Mutating a minibinder against Entamoeba peptidyl-tRNA hydrolase

The target was peptidyl-tRNA hydrolase from Entamoeba: MSETQQESLSQEKTTTTQPEEYKMVFCVRNDLKMGKGKIAAQCGHAVVECVLKSLQTQPDVLKYWHEHDQTKVALRVDSLEQILELEKQANQEGIVNGLITDLGRTQIAPNTITVLGIGPDTVSKINKITGHLKLLN

The starting binder had 66 residues: SDDDDDEDEAMVQKIIAIVAETVVDIFLDDDDDGDGDEDDEEIIAAFLEDTYAILDDFFRRRRRRR

A model of the two together, with the target as the first chain:
């Protein structure tokens, strides 16, 4: 019975008070060779879809992300298969996501999947799915 | 406000601001070299118009309780 008060000394209270950081990521199909304006617009569509879904399902998460850094990260994917696998994983983890399809009415390829938006959600959850991806630039 | 339209419009403006900041951030990912972007400007402007219409429809549907 010699461990009477160790809990009072537990490693500097390892409670360094880490409110989880939040982010939104965009998985952008680099293989499509989209120009910058198109990439920006498709990521914007992803923001709309993810924000509207979050407003309905996770409004506190959305509010925290919006009121703090609004961290946004653009990531590279190199194939349709990659982006669909990421969507599947996000759905399996219950993370808000939006798959953006370019209708192609004013562009060359109709119904092209261009961007997957994921979040906003905790960095730790999103990194499970996307942490291995390279930055878009 | 006593009018739901005012609250919805404020939310629309917040979402538009988030979208605009995202577009600017992605567009400037090229190290802020600021090269000409007239075609990009047209693409982005059309996107913002579509976005406002999407948001307006979304919040209009919420106001019309079926």
């Amino acid at each position: 019975m010699s461990e009477t008060q160790q809990e009072s000394l537990s490693q500097e209270k390892t409670t360094t008070t880490q409110p989880e950081e939040y982010k939104m990521v965009f998985c952008v199909r680099n293989d499509l060779k989209m120009g910058k304006g198109k990439i920006a617009a498709q990521c914007g569509h992803a923001v709309v879809e993810c924000v509207l879904k979050s407003l309905q399902t996770q409004p506190d998460v959305l509010k925290y992300w919006h009121e703090h850094d609004q961290t946004k990260v653009a990531l590279r994917v190199d194939s349709l298969e990659q982006i669909l696998e990421l969507e599947k994983q996000a759905n399996q983890e219950g993370i808000v996501n939006g798959l953006i399809t370019d209708l192609g009415r004013t562009q060359i390829a109709p119904n092209t999947i261009t961007v997957l938006g994921i979040g906003p959600d905790t960095v730790s959850k999103i990194n499970k799915i996307t942490g291995h991806l390279k930055l878009l630039n | 406000s006593d009018d739901d339209d005012d609250e919805d419009e404020a939310m629309v403006q917040k979402i538009i601001a988030i979208v605009a900041e995202t577009v600017v951030d992605i567009f400037l990912d090229d190290d802020d070299d600021g090269d000409g972007d007239e075609d990009d400007e047209e693409i982005i402007a059309a996107f913002l118009e579509d976005t406002y219409a999407i948001l307006d429809d979304f919040f209009r549907r919420r106001r019309r309780r079926r």

All structures and changes in binding described here were predicted by computation, and none was measured.

The first candidate changed the binder from D to E at position 33, F to Y at position 47 and L to F at position 55. It scored far below its parent, the starting design. In the parent's second helix, F47 lay against target A41, G44 and H45, and binder L55 met target L52, while loop residue D33 had no lasting contact. The mutant could not be placed reliably on the target, so its contacts offered no explanation.

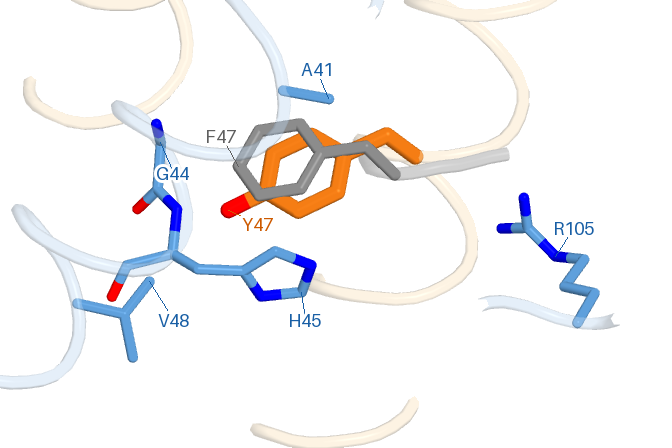
F to Y at position 47 near target A41, G44 and H45, with the old side chain gray, the new one orange and target residues blue. These views use one predicted model apiece and draw its polar contacts as dashes; the text follows the consensus of the predictions, so the two can differ.

Combining F to L at position 27, D to E at position 29 and D to L at position 40 left the score level with the parent's. Binder L27 kept the contact with target K36 and added A40, while E29 remained peripheral. Binder L40 lost the aspartate's hydrogen bond to the target G37 backbone, perhaps offset by a new salt bridge from binder E21 to target K72. The parent was retained.

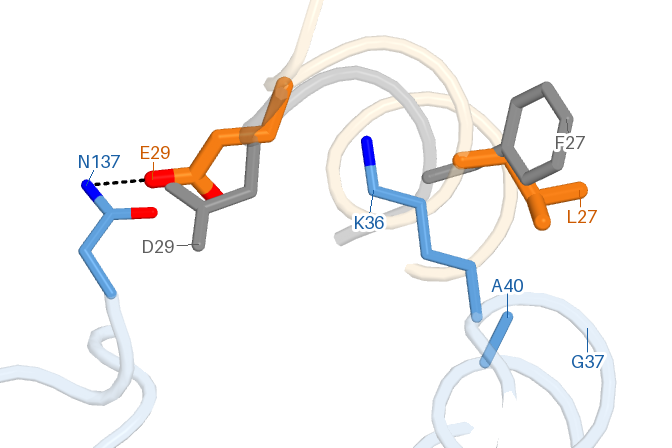
F to L at position 27 and D to E at position 29, with target K36, G37, A40 and N137.

With D to L at position 30, the next candidate scored above the parent. The aspartate had made no stable contact, whereas leucine reached from the first helix to target K36, I39 and L136. Covering this largely nonpolar patch probably explained the gain. Elsewhere, binder V19 gained target G44 and V48, and binder D25 paired with target K72, although two other residues gave up some packing. This candidate became the parent.

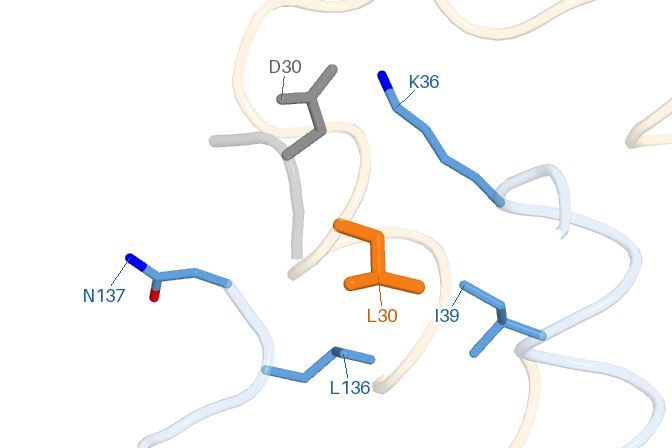
D to L at position 30, with target K36, I39 and L136.

D to E at position 50 scored about the same as the parent and was not kept. The longer acid merely exchanged a glancing contact with target R105 for one with target H45.

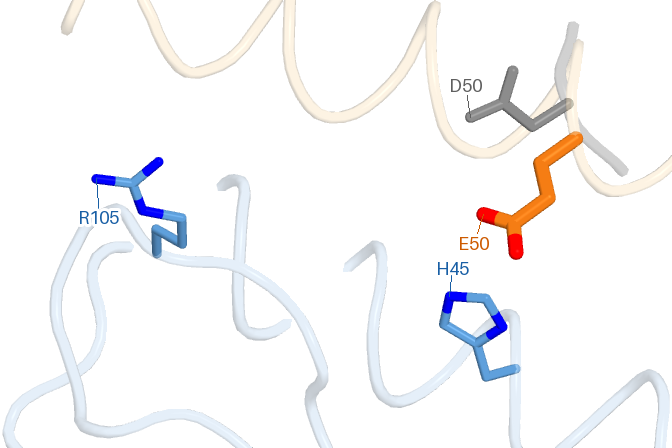
D to E at position 50, with target H45 and R105.

A candidate carrying D to E at position 31, I to D at position 44 and F to Y at position 47 also tied with the parent, which stayed. Binder position 31 traded a salt bridge with target K36 for packing on N137, and binder position 44 lost target G37. Binder Y47 kept only target A41, though new packing elsewhere may have compensated. Tyrosine at 47 was thus tolerable in at least one setting.

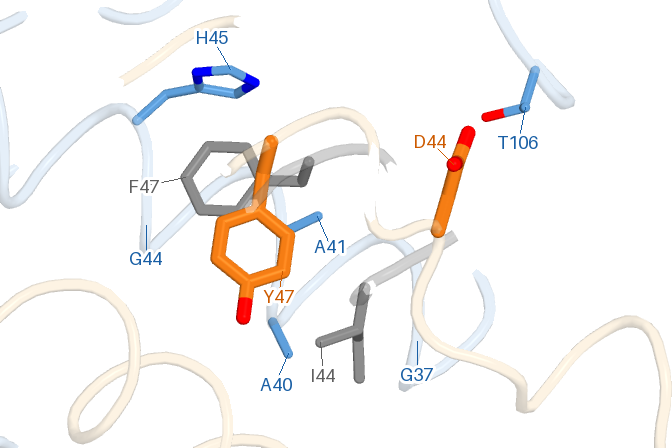
F to Y at position 47 and I to D at position 44, with target G37, A41, G44 and H45.

E to R at position 21, I to D at position 43 and F to Y at position 58 together scored below the parent. Binder R21 lay against target Q70 but brought a positive charge near target K72. Binder D43 lost the isoleucine's light contact with target G37, K38 and A41, while binder Y58 gained target L52. These effects could not be separated here.

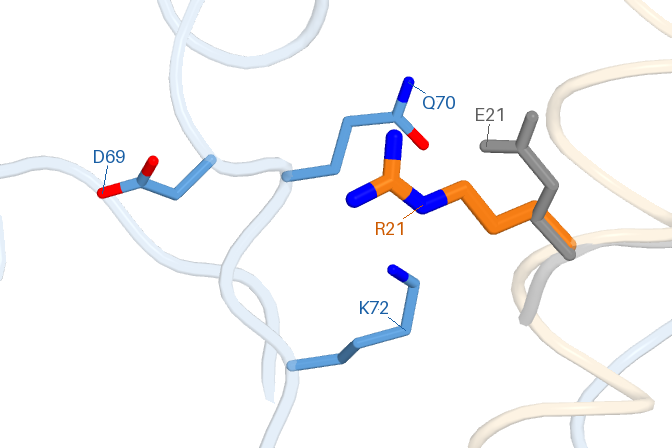
E to R at position 21, with target D69, Q70 and K72.

Changing D to E at position 35 gave a score on a par with the parent's. This loop aspartate had formed a salt bridge with target K36, which glutamate only grazed. The mutation was set aside.

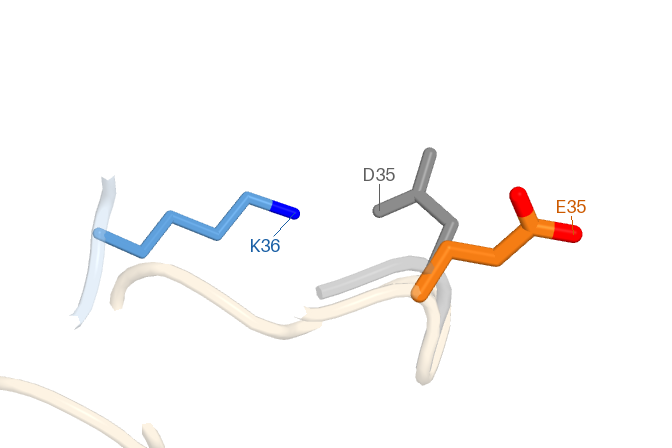
D to E at position 35, with target K36.

D to Y at position 35 likewise scored level and was dropped. Tyrosine found no steady partner, and the salt bridges from binder positions 31 and 35 to target K36 both disappeared. Both substitutions suggested that the loop's charge pairs contributed little, as is common where water competes for them.

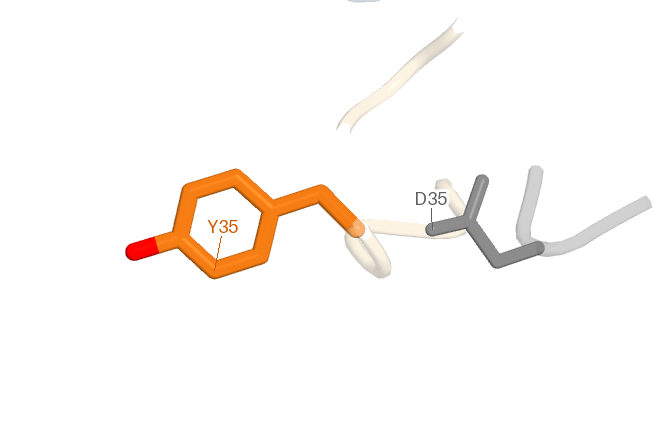
D to Y at position 35, with the old binder overlaid on the new pose.

The candidate with I to Y at position 26 scored below the parent. Isoleucine had fitted against target F26, A40 and C43, whereas tyrosine met target A74 instead. Binder V19 also lost packing, and binder D25 lost its salt bridge to target K72. The large ring with its polar tip probably did not fit this nonpolar site and disturbed the neighboring helix turns.

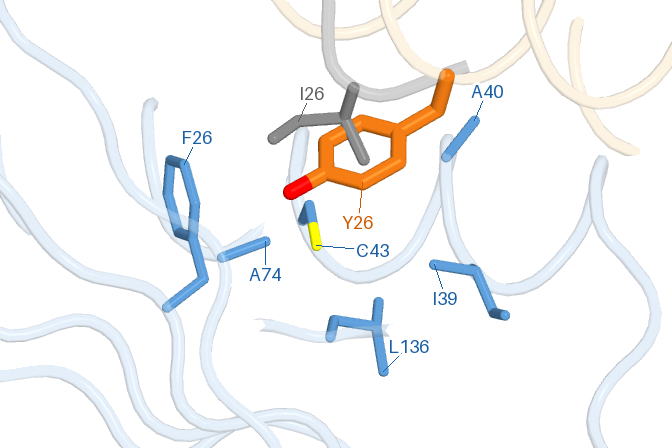
I to Y at position 26, with target F26, A40, C43 and A74.

Next came M to N at position 11, I to D at position 43 and F to Y at position 58, which scored below the parent. The shorter, polar N11 of the binder lost methionine's contact with target L55, and binder D43 again had no lasting partner. Binder Y58 lay against target L52 and hydrogen-bonded to Q56, so a new hydrogen bond did not guarantee a better candidate.

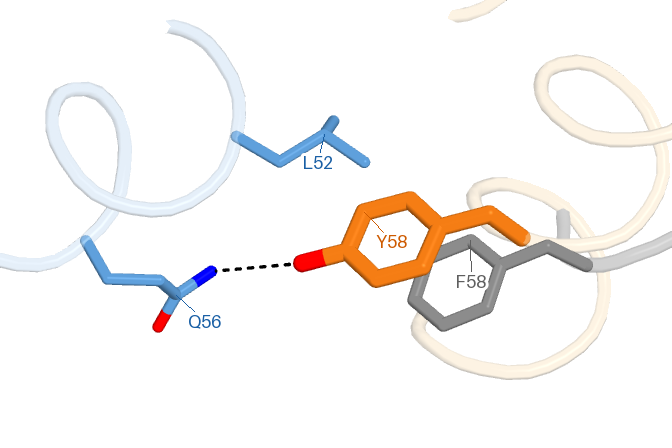
F to Y at position 58, with target L52 and Q56.

K to F at position 14, T to S at position 22 and F to Y at position 58 lifted the score above the parent's. Binder F14 packed against target H66, where lysine had made no regular contact. The smaller binder S22 kept target V47 and K72 but released F26, and binder Y58 only brushed target L52 and Q56. Binder I15, D25 and F27 also gained packing. An aromatic ring against histidine was a plausible benefit, but no mutation was tested alone. All three passed into the new parent.

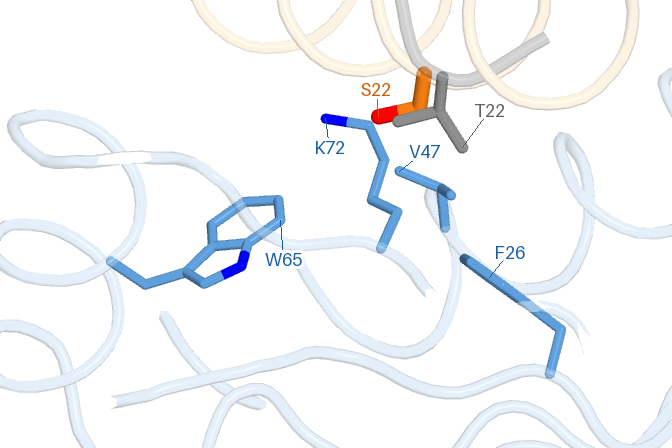
T to S at position 22, with target F26, V47, W65 and K72.

The combination of M to N at position 11, F to Y at position 14 and D to G at position 31 scored below this parent. Binder positions 11 and 15 both lost target L55, and binder Y14 only skimmed target L62, K63 and H66. Binder G31 replaced a salt bridge to target K36 with a backbone hydrogen bond. Since that bridge had seemed dispensable, looser packing early in the first helix was the likelier cause.

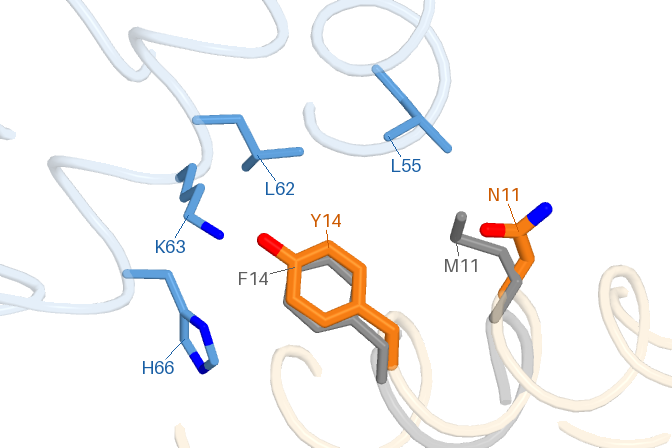
F to Y at position 14 and M to N at position 11, with target L55, L62, K63 and H66.

With E to D at position 21, F to V at position 47 and L to F at position 55, the score fell far below the parent's. Binder D21 stayed marginal. Binder V47 retained target A41 but lost G44 and H45, probably being too short to cover the surface that glycine leaves open. Binder F55 added target V48, yet both candidates containing it had fared very poorly, so its bulk was also suspect.

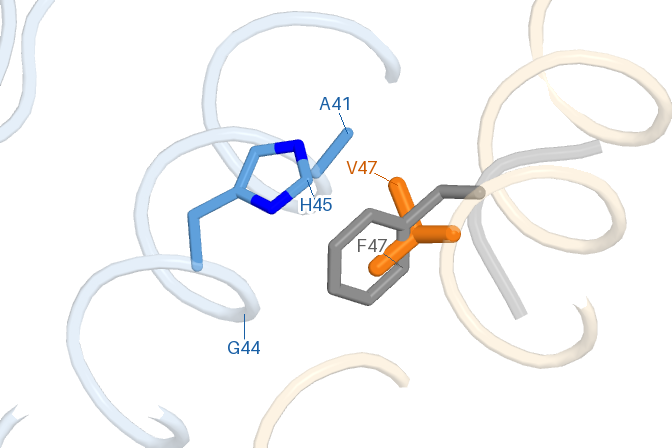
F to V at position 47, with target A41, G44 and H45.

Another candidate joined V to G at position 23, F to A at position 27 and F to Y at position 47, and scored far below the parent. Binder V23 had covered target A40, and binder F27 had covered target K36, G37 and A40. No dependable complex emerged for the mutant. Because Y47 had once been tolerated, the loss of nonpolar bulk and glycine's tendency to weaken helices were reasonable, though unproven, explanations.

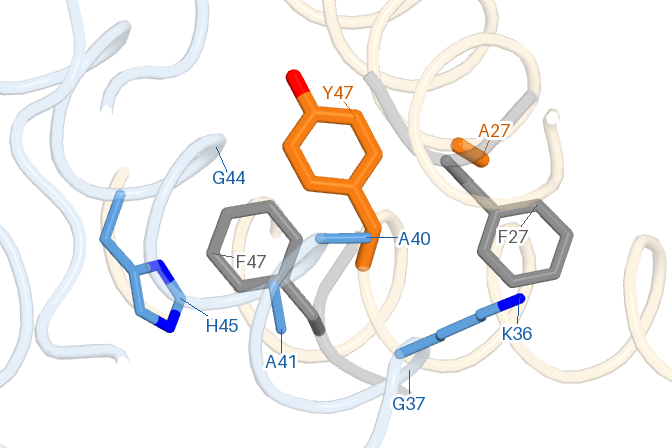
F to Y at position 47 and F to A at position 27, with target K36, G37, A40, A41, G44 and H45.

On its own, I to D at position 43 scored below the parent. Isoleucine had lightly touched target G37, K38, A41 and Q107, and aspartate reached only G37 and K38. Binder I44 also lost target G37, and binder L30 lost a backbone hydrogen bond to target K36. A charge at this rim apparently unsettled nearby contacts, and may have hurt the two earlier candidates that carried it.

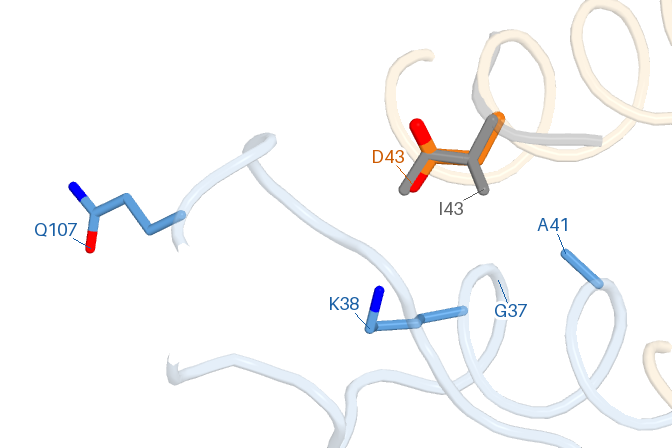
I to D at position 43, with target G37, K38, A41 and Q107.

A candidate with D to E at position 5, E to R at position 21 and D to E at position 39 scored above the parent and replaced it. Binder R21 rested on target Q70, which glutamate had only grazed, despite the nearby positive charge of target K72. Binder positions 5 and 39 had no persistent contact before or after, although glutamate generally suits helices better than aspartate. The contacts did not settle which mutation helped.

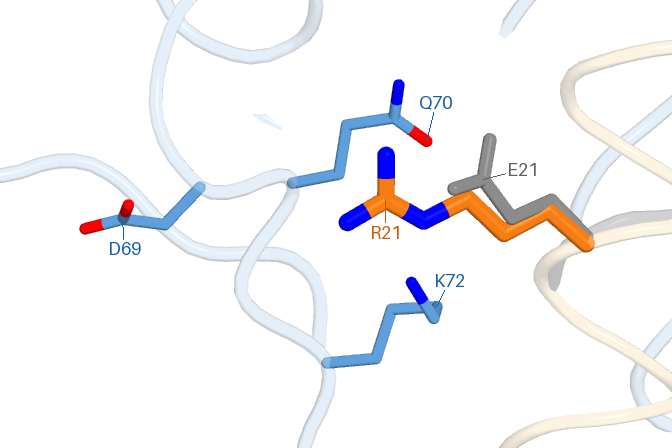
E to R at position 21, with target D69, Q70 and K72.

That candidate was the best overall, scoring far above the starting design with a confidently predicted interface: SDDDEDEDEAMVQFIIAIVARSVVDIFLDLDDDGDGDEEDEEIIAAFLEDTYAILDDYFRRRRRRR

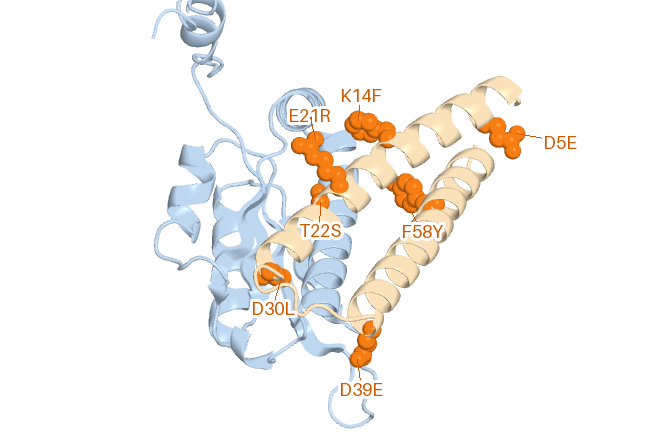
The final complex, with the target pale blue, the binder pale orange and side chains that differ from the start as orange spheres.

The predictions favored a mostly nonpolar face on the binder's first helix. M11 and I15 covered target L55, aromatic F14 and aliphatic I18 met target H66, and V19 and V23 lay on target V47, V48 and A40. Farther along, the binder did better with isoleucine than tyrosine at 26, kept a sizable hydrophobe at 27, and gained from leucine at 30 against target I39 and L136, the only improvement traced to a single mutation. Polar binder residues S22, D25 and R21 faced target K72 and Q70.

On the second helix, the predictions favored an aromatic ring at 47 over target A41, G44 and H45, and isoleucine at 43, whereas the loop's salt bridges to target K36 seemed optional. The clearest things to avoid in the binder were tyrosine at 26 and aspartate at 43. Asparagine at 11, very small residues at 23 and 27, valine at 47 and phenylalanine at 55 were also disfavored, though only tested in combinations.